Target, a Halobacterial output domain-containing protein: MEADPDIVGNEFAESLEAACRTTVGDSLRSITYFTPESFAQVYLRSDLDSDADLAGFVEHETDGFRAKRAYRGSELGDYAFTIRAFENGYLTRVTVDGHGVFVTTDGLTMRRSEDVASALQTVLSEREVPQRA

Starting minibinder, 64 residues: MKKKEYSLETIIRNGKLINKIAKNLIRRIKKRKGGKPSKKQIEYLQLIIKLYIRLPEMIKEYLQ

The two are predicted to dock like this:
Amino acid sequence: MEADPDIVGNEFAESLEAACRTTVGDSLRSITYFTPESFAQVYLRSDLDSDADLAGFVEHETDGFRAKRAYRGSELGDYAFTIRAFENGYLTRVTVDGHGVFVTTDGLTMRRSEDVASALQTVLSEREVPQRA
Amino acid sequence: MKKKEYSLETIIRNGKLINKIAKNLIRRIKKRKGGKPSKKQIEYLQLIIKLYIRLPEMIKEYLQ
Repeated sequence: MEADPDIVGNEFAESLEAACRTTVGDSLRSITYFTPESFAQVYLRSDLDSDADLAGFVEHETDGFRAKRAYRGSELGDYAFTIRAFENGYLTRVTVDGHGVFVTTDGLTMRRSEDVASALQTVLSEREVPQRA
Repeated sequence: MKKKEYSLETIIRNGKLINKIAKNLIRRIKKRKGGKPSKKQIEYLQLIIKLYIRLPEMIKEYLQ
């Protein structure tokens, strides 16, 4: 998995930020977009180190496409999103049609988790996965 | 025990971002055959409305 900031254009990055910040506010730490091959951190809160919320997370969270396949046809319905709780914050991950986003926050409520995930699903669904030659 | 979750600067910045993504979506819709939104773009317009509605709620929470 390689960092590639070119997979996210400015307009797309702004859409992801608007969806997250409007829902989470100043608790928003970071937003990282990914495809099966690449990732780009499109937002990082200014009080955090430049490499925050990447090391260790990227390897685990970009495997989220397997979760969608693993749960296909379940009695609970299709996979929707993942929330992970940590000692100091939360991570919310969404995947749609071959791309995804994970978002880190200092705090989160279940209602806001659902709102963030729904908003990200809508943004991801409208945009095509970037095509690289 | 209320704790403010965001600043006034955050609220204003979000409003500007929502306006910008709305204008960009409208531009993409106009480029389509017939100038009509796709089903996914209709859902995106609905999201934009929800984001706009969130702004006055954020203001009310900030003022409390």

The site lay across two target helices, one running from about Glu11 to Val24 into a loop bearing Asp26, the other from Arg112 to Glu126. Small target residues (Ser15, Ala18, Ala19, Thr22, Ala119, Thr122, Val123) formed its floor, with charged ones around the rim. The binder covered it with two helices and an N-terminal loop. All structures and binding effects described here came from computer prediction, and none from experiment.

## Step 1: positions 18, 21, 24 and 40

The binder received tyrosine in place of Ile18, lysine in place of Ile21, tyrosine in place of Asn24 and threonine in place of Lys40. Ile18 had grazed target Thr22, Ile21 had rested on target Glu14 and Ser15, Asn24 on target Glu11, and Lys40 on target Ser125.

The set was predicted to be strongly affinity-lowering, so the parent sequence, meaning the best design so far, stayed unchanged. No reliable pose emerged. Larger side chains at 18 and 21 may have crowded the floor, though no replacement was isolated.

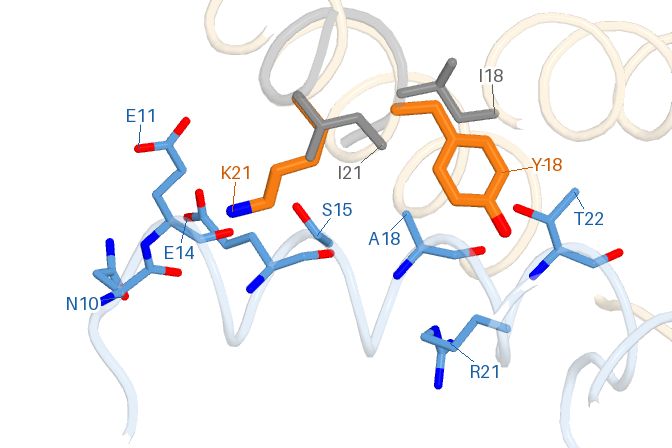
Lysine in place of Ile21 and tyrosine in place of Ile18, overlaid on the parent pose, with old side chains gray, new ones orange and target residues, including Glu14, Ser15 and Thr22, blue. Only one of the repeated predictions is pictured each time, with dashes for its possible hydrogen bonds; some don't hold up in repeat predictions, and the text doesn't count them.

## Step 2: positions 14, 41, 44 and 47

This step put glutamate in place of Asn14, serine in place of Gln41, leucine in place of Tyr44 and valine in place of Leu47. Asn14 had touched target Arg21. Gln41 and Tyr44 had hydrogen-bonded to target Glu126 and Ser15 respectively, while Tyr44 and Leu47 together covered target Ala119, Thr122, Val123 and Glu126.

Predicted affinity came out far behind the parent sequence, and the binder's placement became uncertain. Shortening three neighbours probably stripped too much from its second helix.

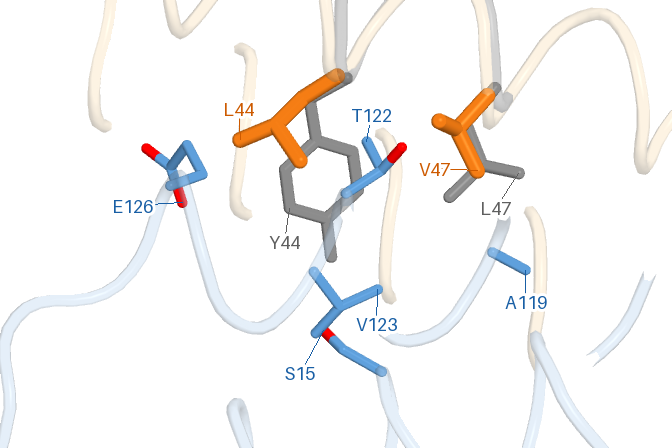
Leucine in place of Tyr44 and valine in place of Leu47, overlaid on the parent pose near target Ala119, Thr122 and Val123.

## Step 3: positions 6, 7, 25 and 51

Next came asparagine in place of Tyr6, arginine in place of both Ser7 and Leu25, and serine in place of Leu51. The first two had brushed target Asp26, Leu25 had skimmed target Glu11 and Glu126, and Leu51 had sat against target Thr22.

Computed binding was far lower, with no dependable pose. Losing the nonpolar cover of Leu51 was one plausible cause among several.

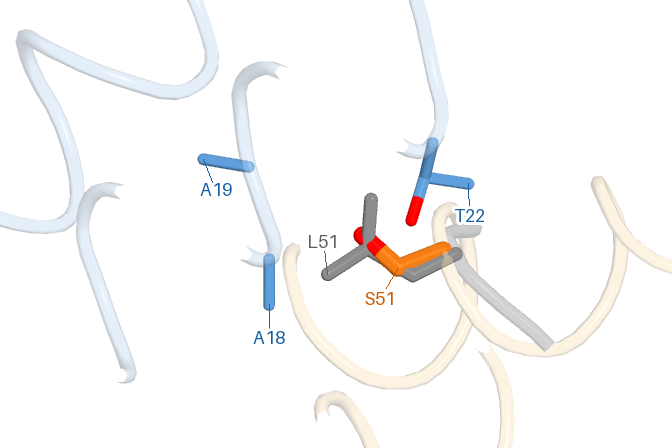
Serine in place of Leu51, overlaid on the parent pose by target Ala18, Ala19 and Thr22.

## Step 4: position 47

The only replacement was phenylalanine in place of Leu47, which had lain against target Ala119 and Thr122. Binding was predicted to be impaired, and the complex was poorly defined. A rigid ring probably fitted this shallow patch less well than leucine.

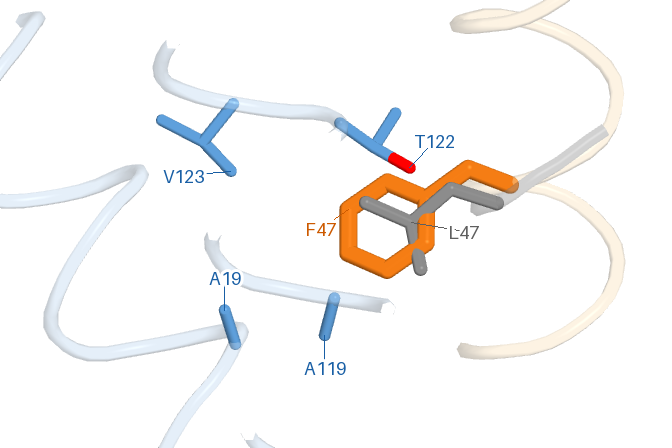
Phenylalanine in place of Leu47, with target Ala19, Ala119, Thr122 and Val123.

## Step 5: position 6

Lysine went in place of Tyr6, which had only just reached target Asp26. The replacement was modelled as affinity-lowering. Lys6 did settle against that aspartate, though without a salt bridge, and the contacts did not explain the loss.

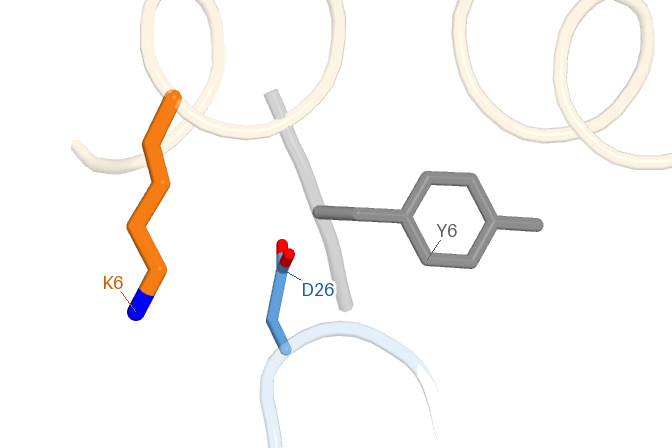
Lysine in place of Tyr6 beside target Asp26, with the old binder overlaid on the new pose.

## Step 6: positions 7 and 58

This variant had lysine in place of Ser7 and valine in place of Met58, residues in glancing contact with target Asp26 and Thr22 respectively. Its expected affinity fell far behind the parent sequence. With no trustworthy pose the cause stayed open, but again a positive charge near the aspartate had not sufficed.

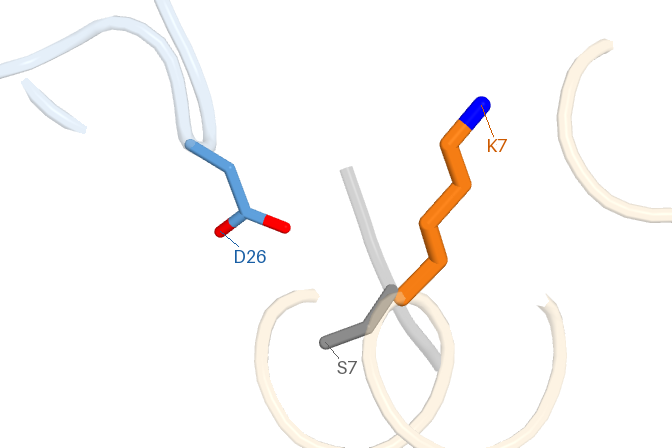
Lysine in place of Ser7, overlaid on the parent pose next to target Asp26.

## Step 7: position 24

Arginine was tried in place of Asn24, which had leaned on target Glu11. Predicted binding was lower, and the binder could not be placed with confidence. Despite the nearby glutamates, arginine may have been too long for this spot.

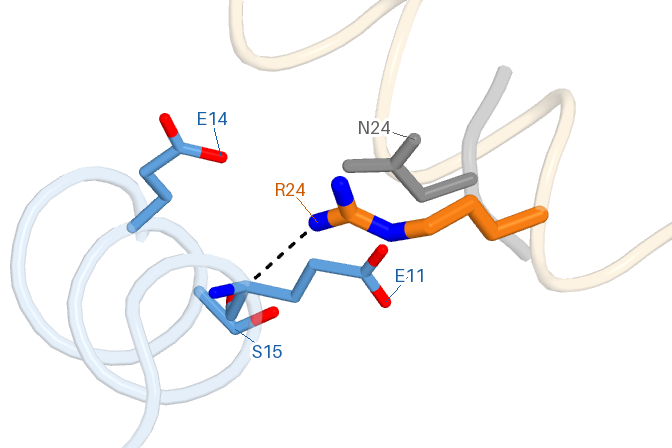
Arginine in place of Asn24, with target Glu11, Glu14 and Ser15.

## Step 8: position 14

Serine went in place of Asn14, which had pressed against target Arg21. Modelled binding improved, and this variant became the parent sequence.

Ser14 only brushed target Arg21 and Thr22, and the gains appeared nearby. Binder Tyr6 hydrogen-bonded to the backbone of target Thr23, Ser7 bonded to target Asp26, and Thr10 settled on target Arg21, although Lys20 lost its packing against target Glu14. The smaller side chain probably let the loop and the start of the helix seat more closely.

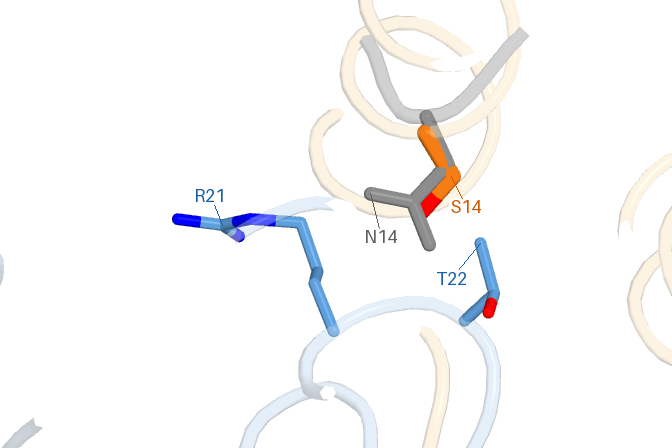
Serine in place of Asn14, with target Arg21 and Thr22.

## Step 9: positions 13, 20, 26 and 44

The replacements were lysine in place of Arg13, arginine in place of Lys20, glycine in place of Ile26 and phenylalanine in place of Tyr44. Arg13 and Lys20 had formed salt bridges with target Glu17 and Glu14 respectively, Ile26 had no lasting contact, and Tyr44 had bonded to target Ser15.

The set was predicted to be roughly affinity-preserving and was not kept. Both bridges survived, and Phe44 still covered target Thr122, Val123 and Glu126 without the hydrogen bond, suggesting that the hydroxyl was dispensable.

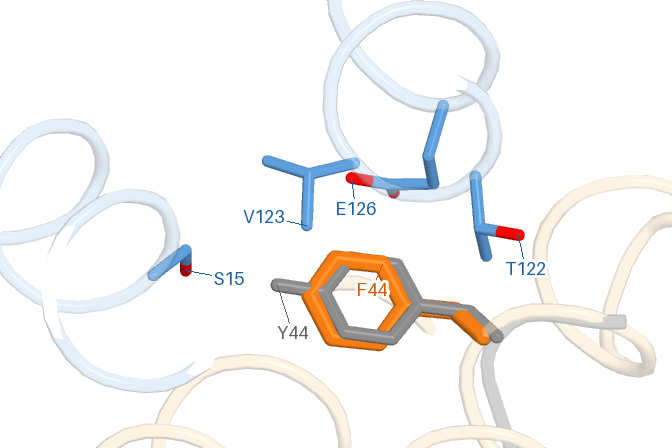
Phenylalanine in place of Tyr44, with target Ser15, Thr122, Val123 and Glu126.

## Step 10: positions 7 and 13

Tyrosine went in place of Ser7, now hydrogen-bonded to target Asp26, and tryptophan in place of Arg13, which had bridged to target Glu17 and lain along target Arg21. Computed affinity came out far behind the parent sequence, without a credible pose. The rings probably disrupted those polar contacts, though their shares could not be separated.

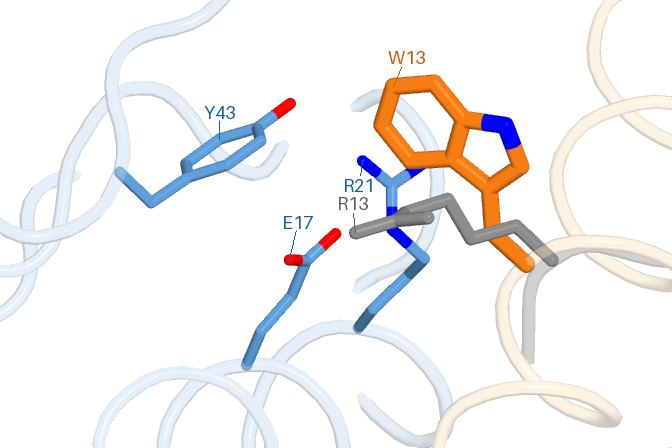
Tryptophan in place of Arg13, overlaid on the parent pose near target Glu17, Arg21 and Tyr43.

## Step 11: positions 17 and 44

This step put phenylalanine in place of Leu17 and arginine in place of Tyr44. Leu17 had nestled among target Glu14, Glu17 and Ala18, and Tyr44 had spanned target Ser15, Thr122, Val123 and Glu126.

Predicted binding was much lower, and the pose was unresolved. Either extra bulk against the first target helix or a charge buried against the second could have been responsible.

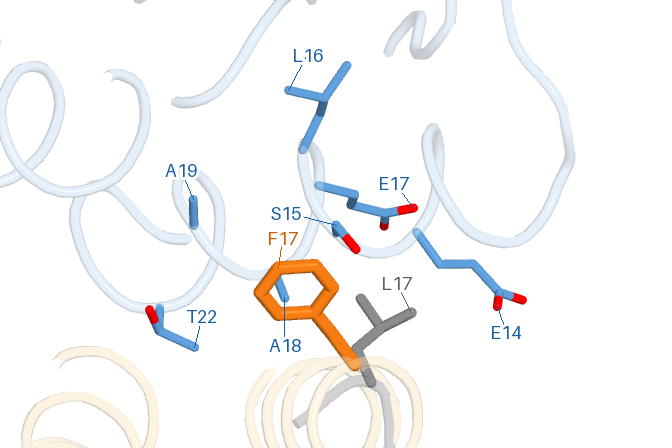
Phenylalanine in place of Leu17, overlaid on the parent pose against target Glu14, Glu17 and Ala18.

## Step 12: positions 12, 20, 44 and 52

The binder took glutamate in place of Ile12, arginine in place of both Lys20 and Tyr52, and methionine in place of Tyr44. Ile12 and Tyr52 had made no persistent contact, Lys20 had paired with target Glu14, and Tyr44 had reached both target helices.

Binding was predicted to improve, and all four replacements entered the parent sequence. Arg20 kept the salt bridge, Met44 covered target Thr122, Val123 and Glu126 without bonding to target Ser15, and Leu51 reached target Ala19. Target Arg21 lost its contacts with binder Thr10 but also its close approach to the like charge of Arg13. Flexible methionine may have moulded better to the floor, though the other replacements could equally have contributed.

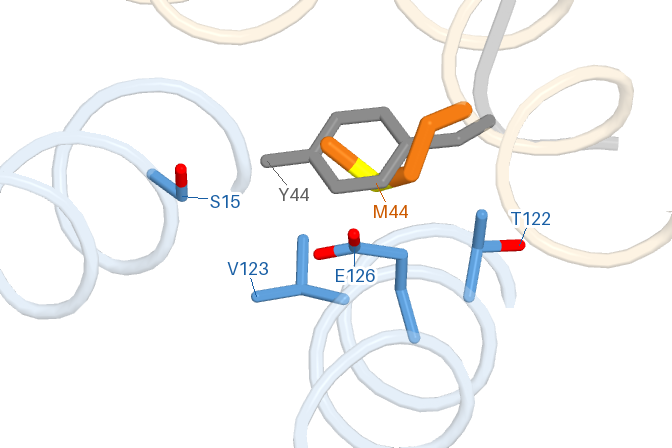
Methionine in place of Tyr44, with target Ser15, Thr122, Val123 and Glu126.

## Step 13: positions 5, 13, 24 and 41

Here tyrosine stood in place of Glu5, aspartate in place of Arg13, threonine in place of Asn24 and histidine in place of Gln41. Glu5 had bridged to target Arg112 and shared a backbone hydrogen bond with target Asp26. Arg13 had paired with target Glu17, Asn24 had touched target Glu11, and Gln41 had grazed target Glu126.

The set was modelled as strongly affinity-lowering. Tyr5 lost both of the glutamate's interactions, while Asp13 switched its bridge to target Arg21 and binder Glu61 picked up target Arg112. Thr24 and His41 kept similar contacts. The new salt bridges apparently did not repay what was lost.

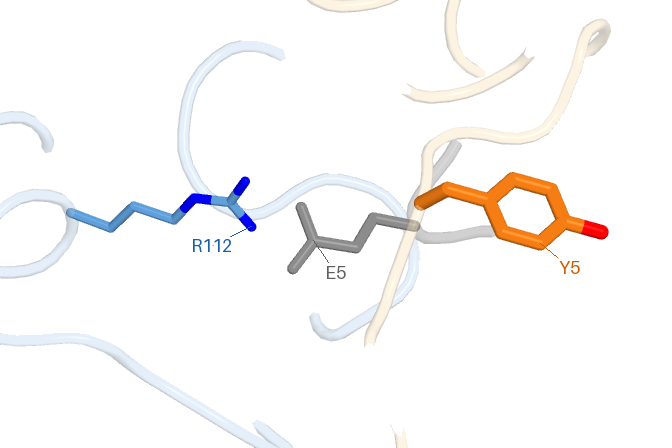
Tyrosine in place of Glu5, with target Arg112.

## Step 14: position 21

Alanine went in place of Ile21, which had rested on target Glu14 and Ser15. Predicted affinity came out about even with the parent sequence, which was retained. Ala21 scarcely reached target Ser15, but Gln41 closed onto target Glu126 and Leu51 shifted from target Ala18 to Thr22. Bulk at 21 seemed unnecessary.

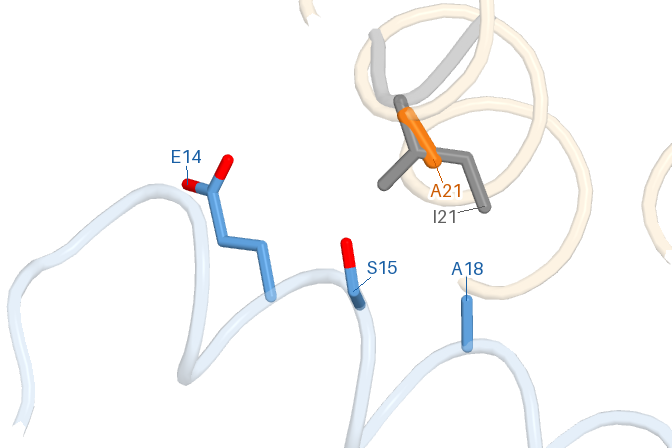
Alanine in place of Ile21, with target Glu14, Ser15 and Ala18.

## Step 15: position 41

Alanine was tried in place of Gln41, then only lightly touching target Glu126. Computed binding was far lower, and no convincing pose remained. So faint a contact hardly explained this, although the hydrogen bond it had made to that glutamate in the starting design suggested a larger role.

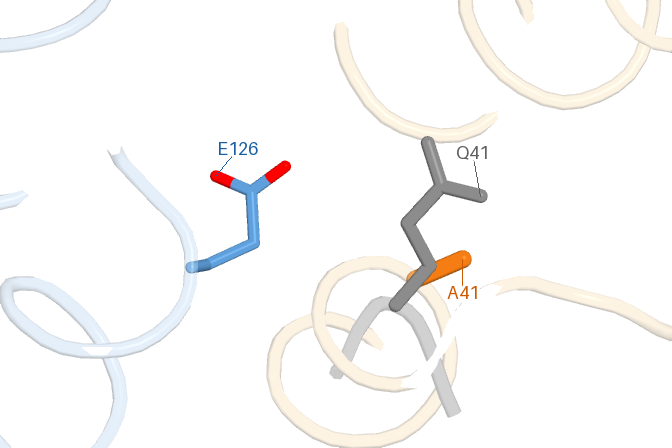
Alanine in place of Gln41, overlaid on the parent pose beside target Glu126.

## Step 16: positions 21 and 56

Threonine went in place of Ile21, still against target Glu14 and Ser15, and isoleucine in place of Pro56, which had no consistent target contact. Modelled binding improved, and both replacements were kept.

Thr21 sat on target Ser15, and Thr10 regained its hold on target Arg21, with the like charge of Arg13 again nearby. Tyr6 lost its bond to target Thr23, and Leu51 its contact with target Ala18. Threonine may have suited its polar neighbour, or removing proline may have steadied the binder's second helix; the two were not tested apart.

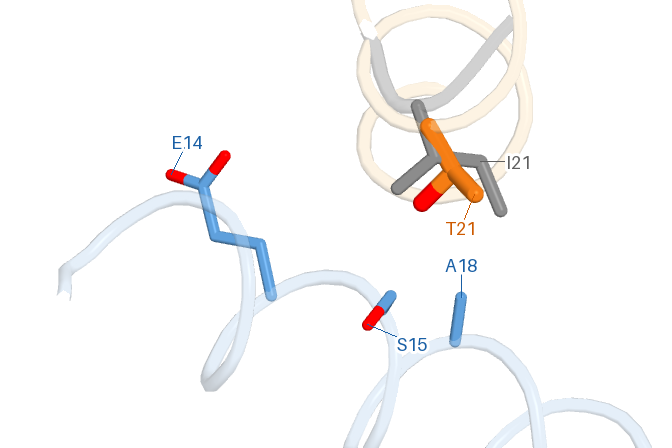
Threonine in place of Ile21, with target Glu14, Ser15 and Ala18.

## The resulting design

The best design came from step 16 and was predicted to bind far better than the start: MKKKEYSLETIERSGKLINRTAKNLIRRIKKRKGGKPSKKQIEMLQLIIKLRIRLIEMIKEYLQ

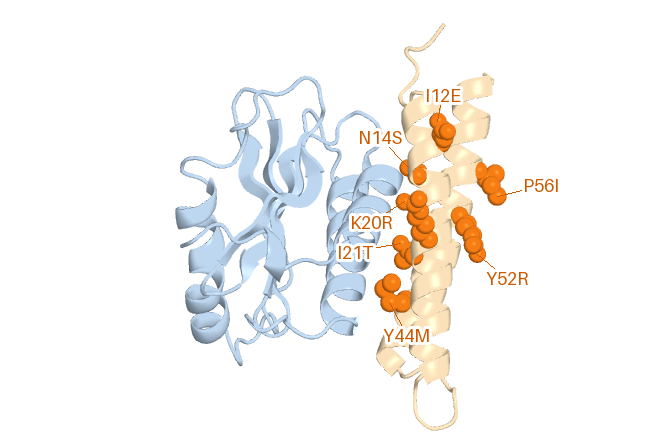
The whole final complex, with the target pale blue, the binder pale orange and side chains that differ from the start as orange spheres.

Over the floor of the site, the predictions favored medium-sized nonpolar binder side chains: Leu17, Ile18, Met44, Leu47, Leu51 and Met58. Position 44 appeared to need reach more than a hydroxyl. Small residues suited the close approaches, with serine at 14 and threonine or alanine at 21.

Around the rim, they favored polar partners. Binder Ser7 and Thr10 hydrogen-bonded to target Asp26, Gln41 bonded to target Glu126, and Glu5 paired with target Arg112. Binder arginines 13, 20, 27 and 28 met target glutamates 17, 14, 11 and 126 respectively.

The predictions argued most directly against alanine at 41, phenylalanine at 47, arginine at 24 and lysine at 6. Large residues at 7 also fared poorly, though only ever in combination. Overall, they favored side chains that fitted this shallow surface over added bulk or an opposite charge merely placed nearby.